# Nanobody CDR2 and CDR3 side chains against a putative lumazine-binding protein from Chryseolinea

The target is the putative lumazine-binding protein from Chryseolinea, and the binder is a nanobody.

Target sequence: METTISTLVENYVSALAQRSVETIDSLLHPEFKVIVNKSVPHQLSAFLSKTNYLDMIRSGKAGGDDYQIEDLSLHVMGPTAMAQYTLRGRQTIMHVFLQLIQEGEDWRIVSNMPYVTACAHA

Starting nanobody: QVQLVESGGGSVQAGGSLRLSCVASGDTSNIISMGWFRQAPGKEREGVAALFPRLRITYYADSVKGRFTVSLDNAKNTVYLQMNSLKPEDTALYYCAARELRPGHIVRANDIDYWGQGTQVTVSA

Co-folded model of the target and the binder:
């Protein structure tokens, strides 16, 4: 289970770096959401659909960085899991929570809840 | 195309040690994980240890934790399994295994892209 989810995280991050929309699409559940809360006064949370997220990747608004995965932690409970890691790019640092489910033999990402900051050096 | 070749198997008495080696050759540029499985007679193949070098994480089966250590020599494309405090229950055919990045493919449970032919480990009481 844990090795499968670690493999999925590596494939997801590699696909994000390459902006491989077809690969990302295959790893995401149809009901996938990106959940962003900027923690600033008077700003609303954003809930992005799978379609909106894929459009952002396709148009170059997301992904395409040279990412390093740091501090991966997994919690697996039967057919459900959570992954937590830092994704360090040249442009940004993302502190990521993923939720995943297994349906049949296949694991898919159902949510991505990132906290994004800029790299100091960038 | 990746080829995996194991070595280092043999017979040892309980309490002894062995070190398995697995050399990877071919185009290894997309390998994300290397590790070891084993199959005892009449049993299903089971995962023993796995290493994800870029994630800097290792996984061990509960039955081998504290006794076995997986490691990688990147310069030689070689993964090792150090087996200490061996028990008769560790007797099995040990397989090297590798996982590859697969663009455009769904990741499934227990997906292994490359297998070695195996090396026998026999632990006598």
């Amino acid at each position: 289970m844990e090795t499968t989810i670690s493999t999925l995280v590596e494939n997801y991050v590699s696909a994000l770096a390459q902006r491989s929309v077809e690969t990302i699409d295959s790893l995401l559940h149809p009901e996938f959401k990106v959940i962003v809360n900027k923690s600033v006064p008077h700003q609303l949370s954003a809930f992005l659909s799978k379609t909106n997220y894929l459009d952002m990747i396709r148009s170059g608004k997301a992904g395409g960085d040279d990412y390093q995965i740091e501090d991966l932690s997994l919690h697996v409970m039967g057919p459900t899991a959570m992954a937590q890691y830092t994704l360090r790019g040249r442009q940004t640092i993302m502190h990521v929570f993923l939720q995943l489910i297994q349906e049949g033999e296949d694991w898919r990402i159902v949510s991505n809840m990132p906290y994004v900051t800029a790299c100091a050096h960038a | 195309q990746v080829q995996l070749v194991e070595s280092g198997g043999g017979s040892v008495q309980a309490g002894g040690s062995l070190r398995l080696s697995c050399v990877a050759s071919g185009d290894t540029s997309n390998i994300i994980s290397m590790g070891w499985f084993r199959q005892a007679p009449g049993k299903e193949r089971e995962g023993v240890a796995a290493l994800f070098p870029r994630l800097r994480i290792t996984y061990y089966a509960d039955s081998v934790k504290g006794r076995f250590t997986v490691s990688l020599d990147n310069a030689k494309n070689t993964v090792y399994l150090q087996m200490n405090s061996l028990k008769p229950e560790d007797t099995a055919l040990y397989y090297c295994a590798a996982r590859e990045l697969r663009p455009g493919h769904i990741v499934r449970a227990n997906d292994i892209d490359y297998w070695g032919q195996g090396t026998q480990v026999t632990v006598s009481a």

Structures and outcomes here are both computed: they are what a structure prediction model expects, and real binding may differ.

## CDR3 beside Thr3, Thr7 and Asn11

Residues are numbered sequentially along each chain. The first variant carried the CDR3 change R99L, and it scored far below the starting design. The binder's Arg99 had hydrogen-bonded to target Thr3, whereas Leu99 only rested against target Thr7. Leucine cannot form side-chain hydrogen bonds, which probably suits this threonine-lined spot poorly. The starting design remained the running best.

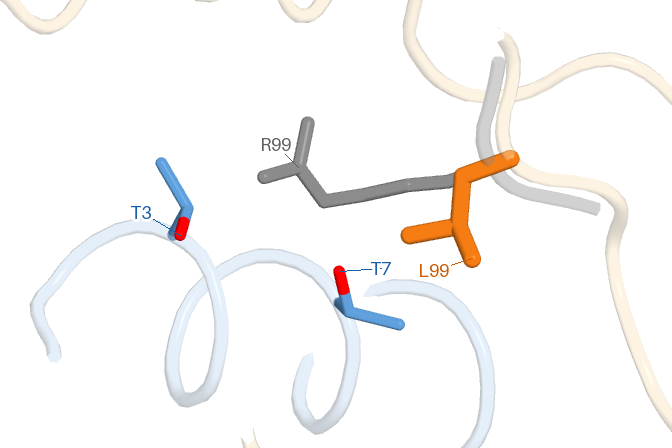
Close-up of R99L with target Thr3 and Thr7; the old side chain is gray, the new one orange and the target's residues blue. These views use one predicted model apiece and draw its polar contacts as dashes; the text follows the consensus of the predictions, so the two can differ.

Next came L101P, also in CDR3, and the modelled interface deteriorated badly. Leu101 had packed against Glu10, Asn11 and Ser14 on a target helix. With proline there, the model could no longer place the binder with confidence, so there are no new contacts to compare. The smaller side chain may fill this site too poorly. The change was dropped.

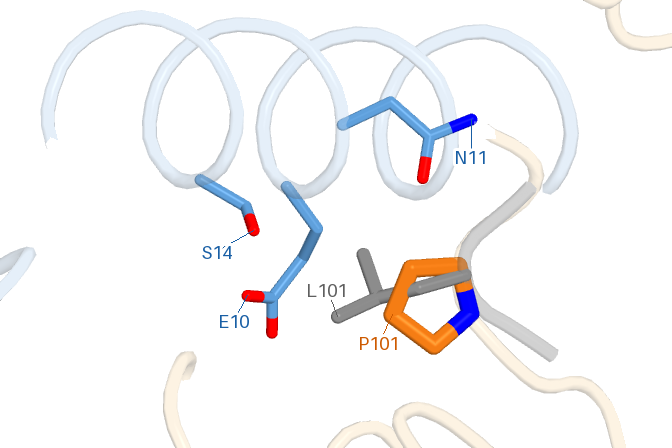
Close-up of L101P with target Glu10, Asn11 and Ser14.

V107F, further along CDR3, was expected to be a much weaker binder than the running best. Val107 had sat against target Thr4, Thr7 and Leu8; the phenylalanine variant gave no reliable placement. The larger aromatic ring was probably too bulky for the space. Valine stayed.

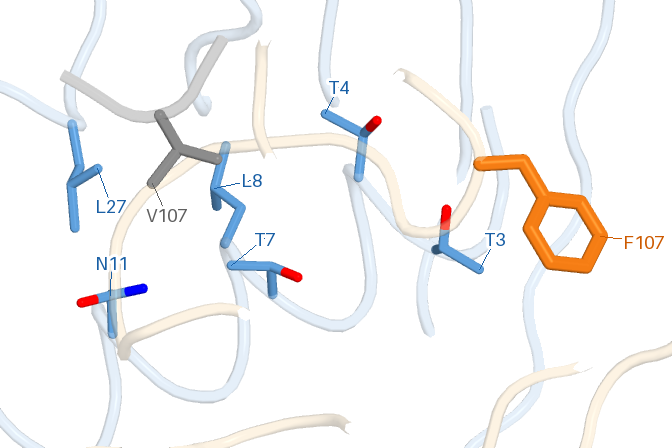
Close-up of V107F, laid onto the earlier design's pose, with target Thr3, Thr4, Thr7, Leu8, Asn11 and Leu27.

The following variant returned to position 99 with R99Q, and it scored above the running best. Arginine's hydrogen bond to target Thr3 gave way to one from Gln99 to target Thr7, along with packing on that same residue. Glutamine is polar but uncharged, which seems a good match for a neutral threonine. R99Q was carried forward, so later variants contain Gln99.

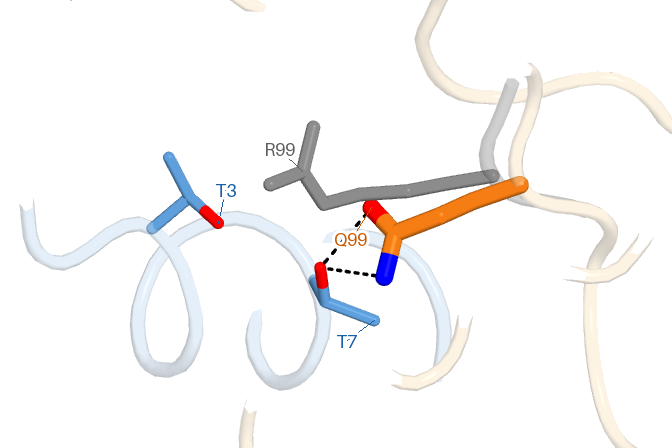
Close-up of R99Q with target Thr3 and Thr7.

## CDR2 beside Ile69 and the target's first residues

R56M, in CDR2, scored far below the new running best. Arg56 had used its side chain to hydrogen-bond to the backbone of target Ile69. Methionine cannot replace that bond, a likely reason for the loss, and the model found no dependable arrangement for the variant. Arg56 was kept.

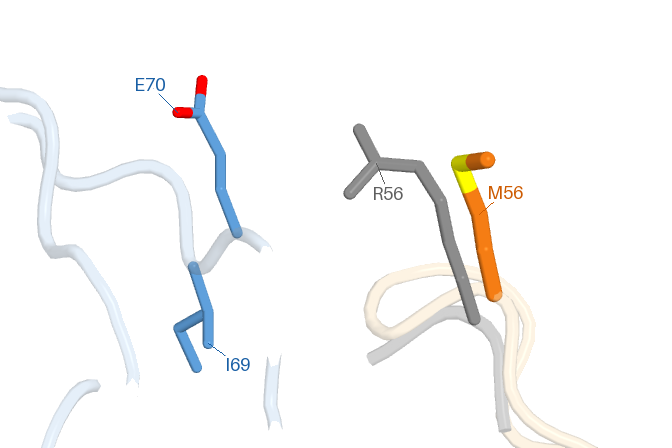
Close-up of R56M with target Ile69 and Glu70.

With A50D, also in CDR2, the modelled interface again deteriorated by a large margin. Ala50 had made only light contact with target Met1 and Thr3, and Asp50 kept just the faint contact with Thr3. A negative charge is probably unwelcome beside the greasy Met1, though contacts this slight explain little of so large a drop. Alanine stayed.

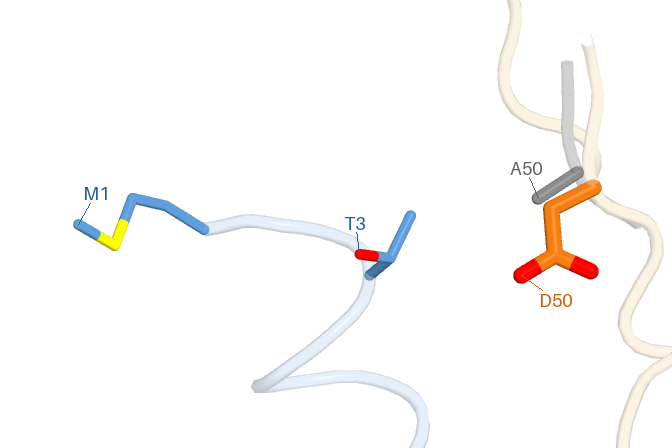
Close-up of A50D with target Met1 and Thr3.

## CDR3 near Asp106 and along the helix

I106T, in CDR3, was expected to be a weaker binder than the running best, by a clear but less drastic margin. Ile106 had packed on target Asp106. Thr106 kept that packing and added a hydrogen bond to the same aspartate; elsewhere, the binder's Val107 gained a backbone-to-backbone hydrogen bond with target Trp107, and its Arg108 packed on target Glu105. These contacts do not explain the decline. The change was not kept.

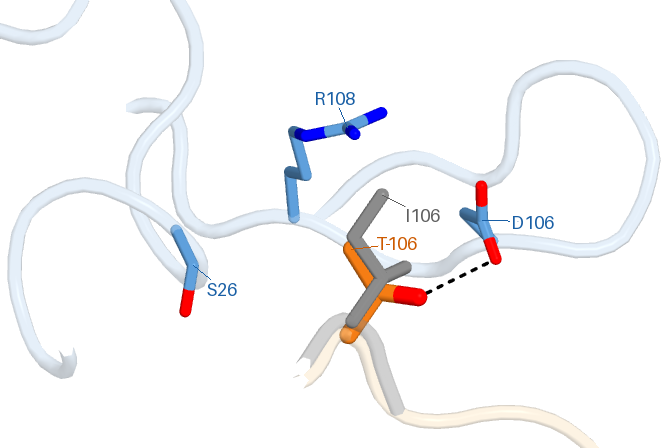
Close-up of I106T with target Ser26, Asp106 and Arg108.

L101Y brought a large aromatic residue to position 101 and scored level with the running best. Tyr101 still packed on target Asn11 and Ser14 but no longer on Glu10. Nearby, the binder's Ala50 reached Met1, Phe52 reached Glu10, and Arg54 hydrogen-bonded to the backbone of Glu10. Against that, Ile32 and Gln99 both lost their contacts with Thr7. The gains and losses may roughly cancel. With no improvement, Leu101 was retained.

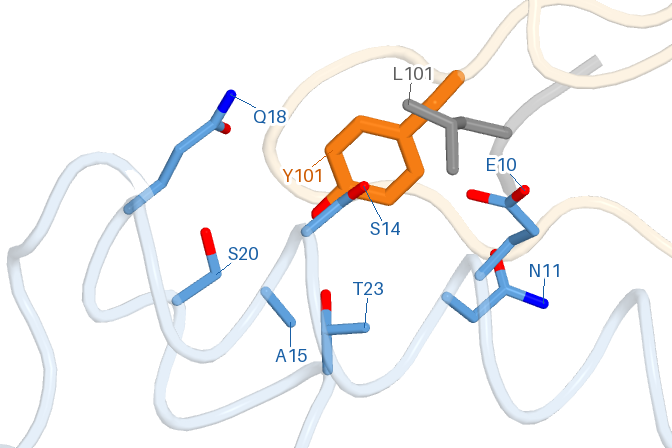
Close-up of L101Y with target Glu10, Asn11, Ser14, Ala15, Gln18, Ser20 and Thr23.

## CDR2 across Thr3, Ser6, Leu72 and Leu74

F52H, in CDR2, scored far below the running best. Phe52 had packed on target Thr3, Ser6 and Thr7, while the histidine variant had no trustworthy placement. Histidine is also aromatic but more polar, so a ring alone does not appear to be enough here. Phenylalanine stayed.

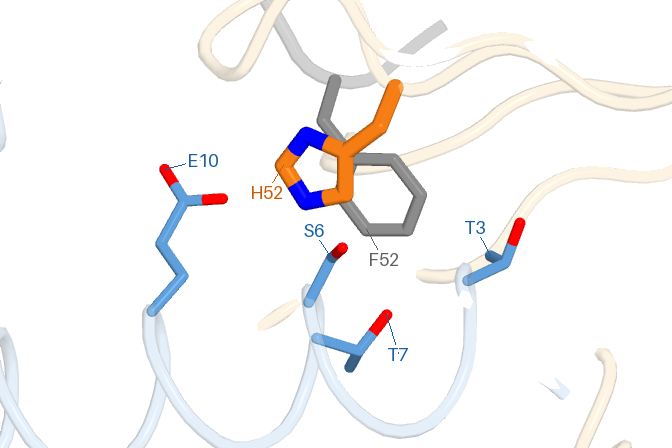
Close-up of F52H with target Thr3, Ser6, Thr7 and Glu10.

I57M was expected to be a much weaker binder. Ile57 had lightly touched target Ser6, Leu72 and Leu74; Met57 touched only Leu72. Both side chains are hydrophobic, so the difference may lie in methionine's longer, unbranched shape. The running best was unchanged.

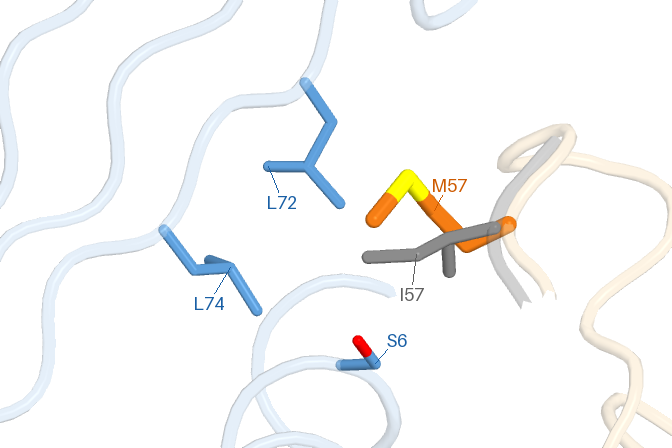
Close-up of I57M with target Ser6, Leu72 and Leu74.

With L55R, the modelled interface deteriorated severely. Leu55 had packed on target Ser6, Glu10, Ile69 and Leu72, but the model could not settle on a position for the arginine variant. Although Glu10 carries the opposite charge, placing a long, charged side chain near Ile69 and Leu72 was probably costly. Leucine was kept.

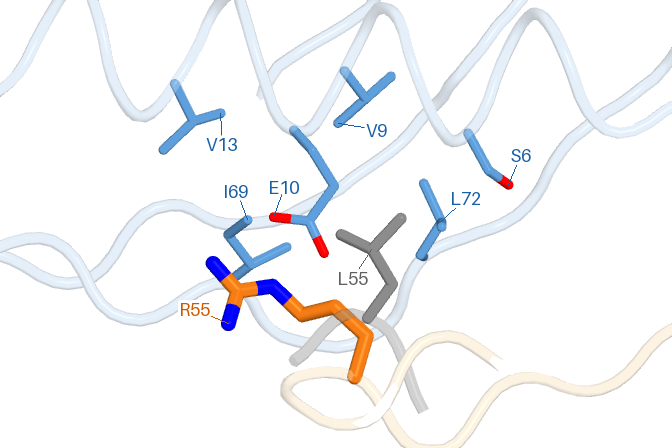
Close-up of L55R, laid onto the earlier design's pose, with target Ser6, Val9, Glu10, Val13, Ile69 and Leu72.

Y59D also scored far below the running best. Tyr59 had packed on target Met1, Glu2, Thr3 and Ser6 and hydrogen-bonded to Ser6. The aspartate variant left the model without a confident interface. Aspartate lacks the broad ring and puts a negative charge near the negative Glu2, a plausible double penalty. Tyr59 remained.

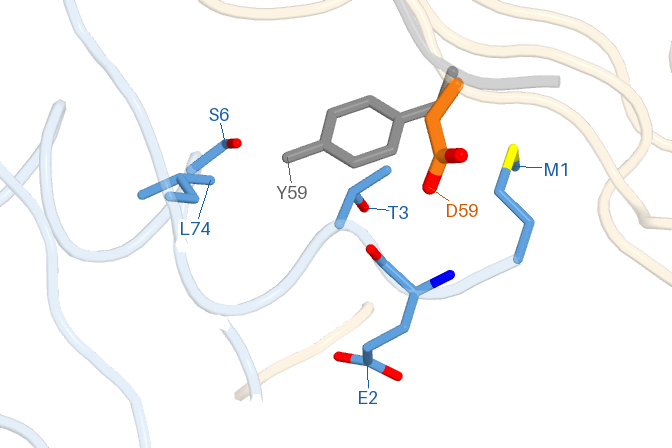
Close-up of Y59D with target Met1, Glu2, Thr3, Ser6 and Leu74.

I57S revisited position 57 with a small polar residue and was expected to be a far weaker binder. Like methionine, Ser57 kept only a light touch on target Leu72. The binder's Tyr59 newly packed on Leu74, but this did not rescue the variant. Serine offers little hydrophobic surface to the leucines, which probably hurt. Isoleucine stayed.

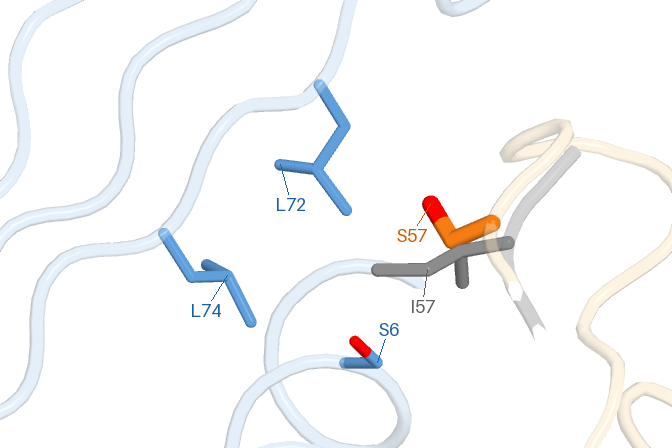
Close-up of I57S with target Ser6, Leu72 and Leu74.

## Gln99 and Phe52 at the threonines

Q99E replaced the running best's glutamine with its acidic counterpart, and it scored far lower. Glu99 kept both the hydrogen bond to target Thr7 and the packing on it, so the listed contacts cannot account for the fall. The two side chains are similar in size, which makes the added negative charge the likeliest culprit. Gln99 was retained.

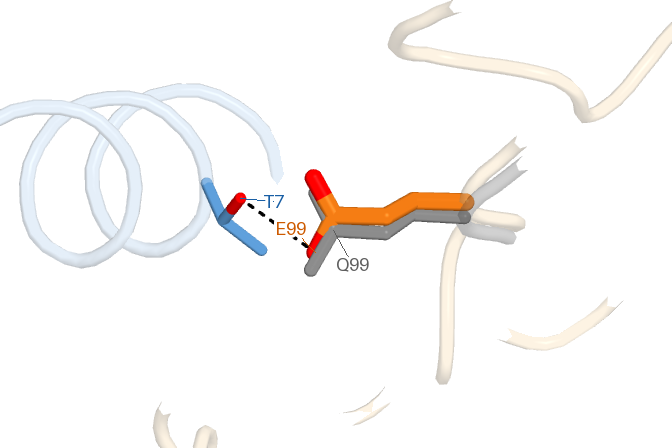
Close-up of Q99E with target Thr7.

With F52Y, the modelled interface deteriorated by a wide margin. This is surprising from the contacts: Tyr52 still packed on target Thr3, Ser6 and Thr7, and added hydrogen bonds to Thr7 and to the backbone of Thr3. The binder's Ile57 also packed on Leu72. The extra hydroxyl's polarity may be unfavorable, but the contacts do not show why. Phe52 stayed.

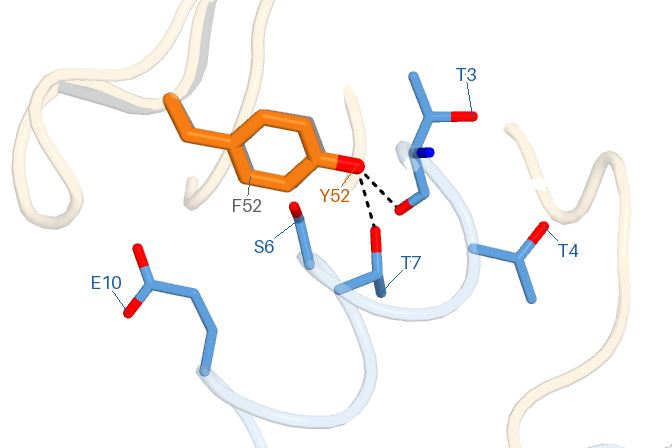
Close-up of F52Y with target Thr3, Thr4, Ser6, Thr7 and Glu10.

F52T, at the same position, was likewise expected to be a much weaker binder. Phenylalanine's packing on Thr3, Ser6 and Thr7 had no confident replacement in the model. Threonine is smaller, more polar and lacks a ring, so it probably leaves this surface poorly covered. The running best still had Phe52.

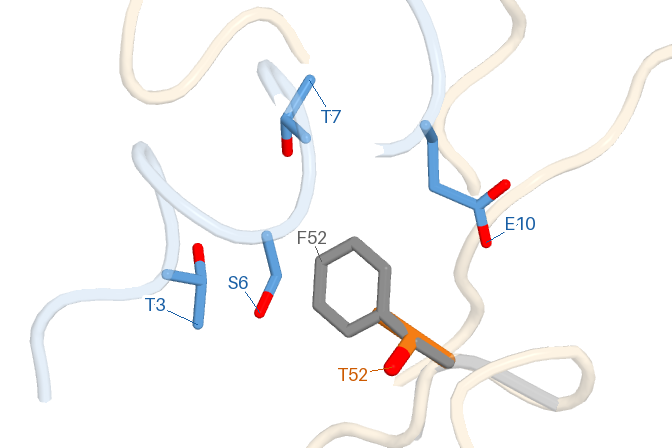
Close-up of F52T, laid onto the earlier design's pose, with target Thr3, Ser6, Thr7 and Glu10.

## CDR3 position 107 beside Thr7 and Asn11

V107A trimmed the side chain at position 107, and this variant scored above the running best. Val107 had packed on target Thr7 and Leu8; Ala107 instead made a hydrogen bond from its backbone to target Asn11. Elsewhere, the binder's Ile57 packed on Leu74, Ile106 on Thr23 and Ala109 on Thr4, while Ile32 and Gln99 lost their contacts with Thr7. The smaller side chain may let CDR3 settle closer, in line with the poor result for bulky phenylalanine. V107A was carried forward.

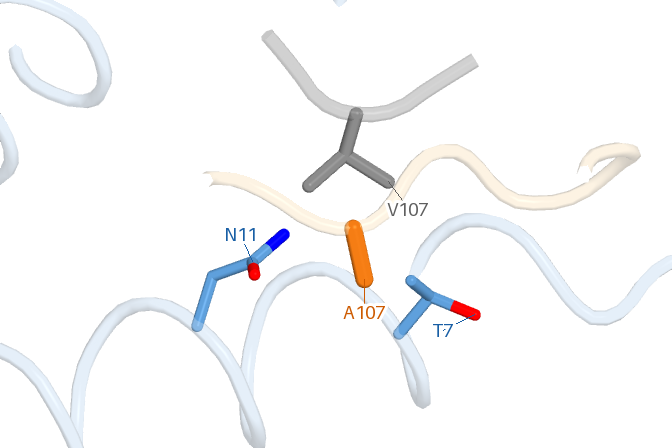
Close-up of V107A, with the old binder laid onto the new pose, and target Thr7 and Asn11.

The overall best design therefore combines R99Q and V107A, and it is predicted to be better than the starting nanobody.

Final nanobody: QVQLVESGGGSVQAGGSLRLSCVASGDTSNIISMGWFRQAPGKEREGVAALFPRLRITYYADSVKGRFTVSLDNAKNTVYLQMNSLKPEDTALYYCAAQELRPGHIARANDIDYWGQGTQVTVSA

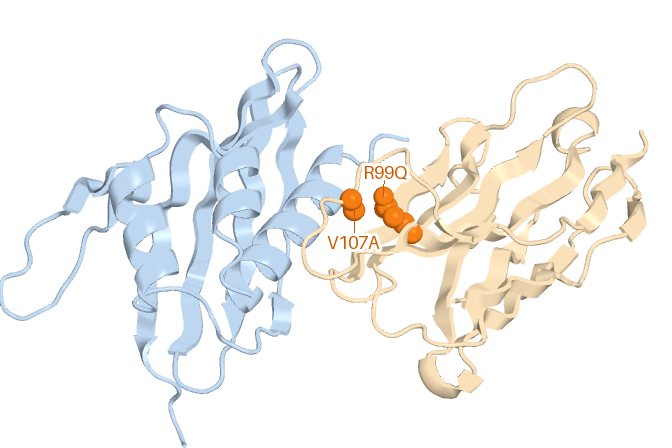
The whole final complex, with the target in pale blue, the binder in pale orange and the side chains that differ from the start as orange spheres.

## What this target wants from a binder

The predictions favor a CDR2 that presents a mostly hydrophobic face. Phe52 covers Thr3 and Ser6, and histidine, tyrosine and threonine all fared far worse there. Leu55 sits against Ser6, Glu10, Ile69 and Leu72, where arginine failed. Ile57 packs on Leu74, and neither methionine nor serine could stand in for it. Tyr59 supplies both a ring and a hydrogen bond to Ser6; aspartate was a poor substitute. Position 50 favors small, uncharged alanine over aspartate, and position 56 favors arginine over methionine.

In CDR3, position 99 favors neutral, polar glutamine over arginine, leucine or glutamate. Its contact with Thr7 is absent from the final model, so the reason for its benefit remains uncertain. Position 101 tolerates leucine or tyrosine but not proline. Position 106 favors isoleucine over threonine, and position 107 wants a small side chain: alanine over valine, and valine over phenylalanine.

The main things to avoid are new acidic residues at positions 50, 59 and 99, a charge at position 55, and bulk at position 107. An added hydrogen bond is no guarantee of a better prediction, as I106T and F52Y both showed.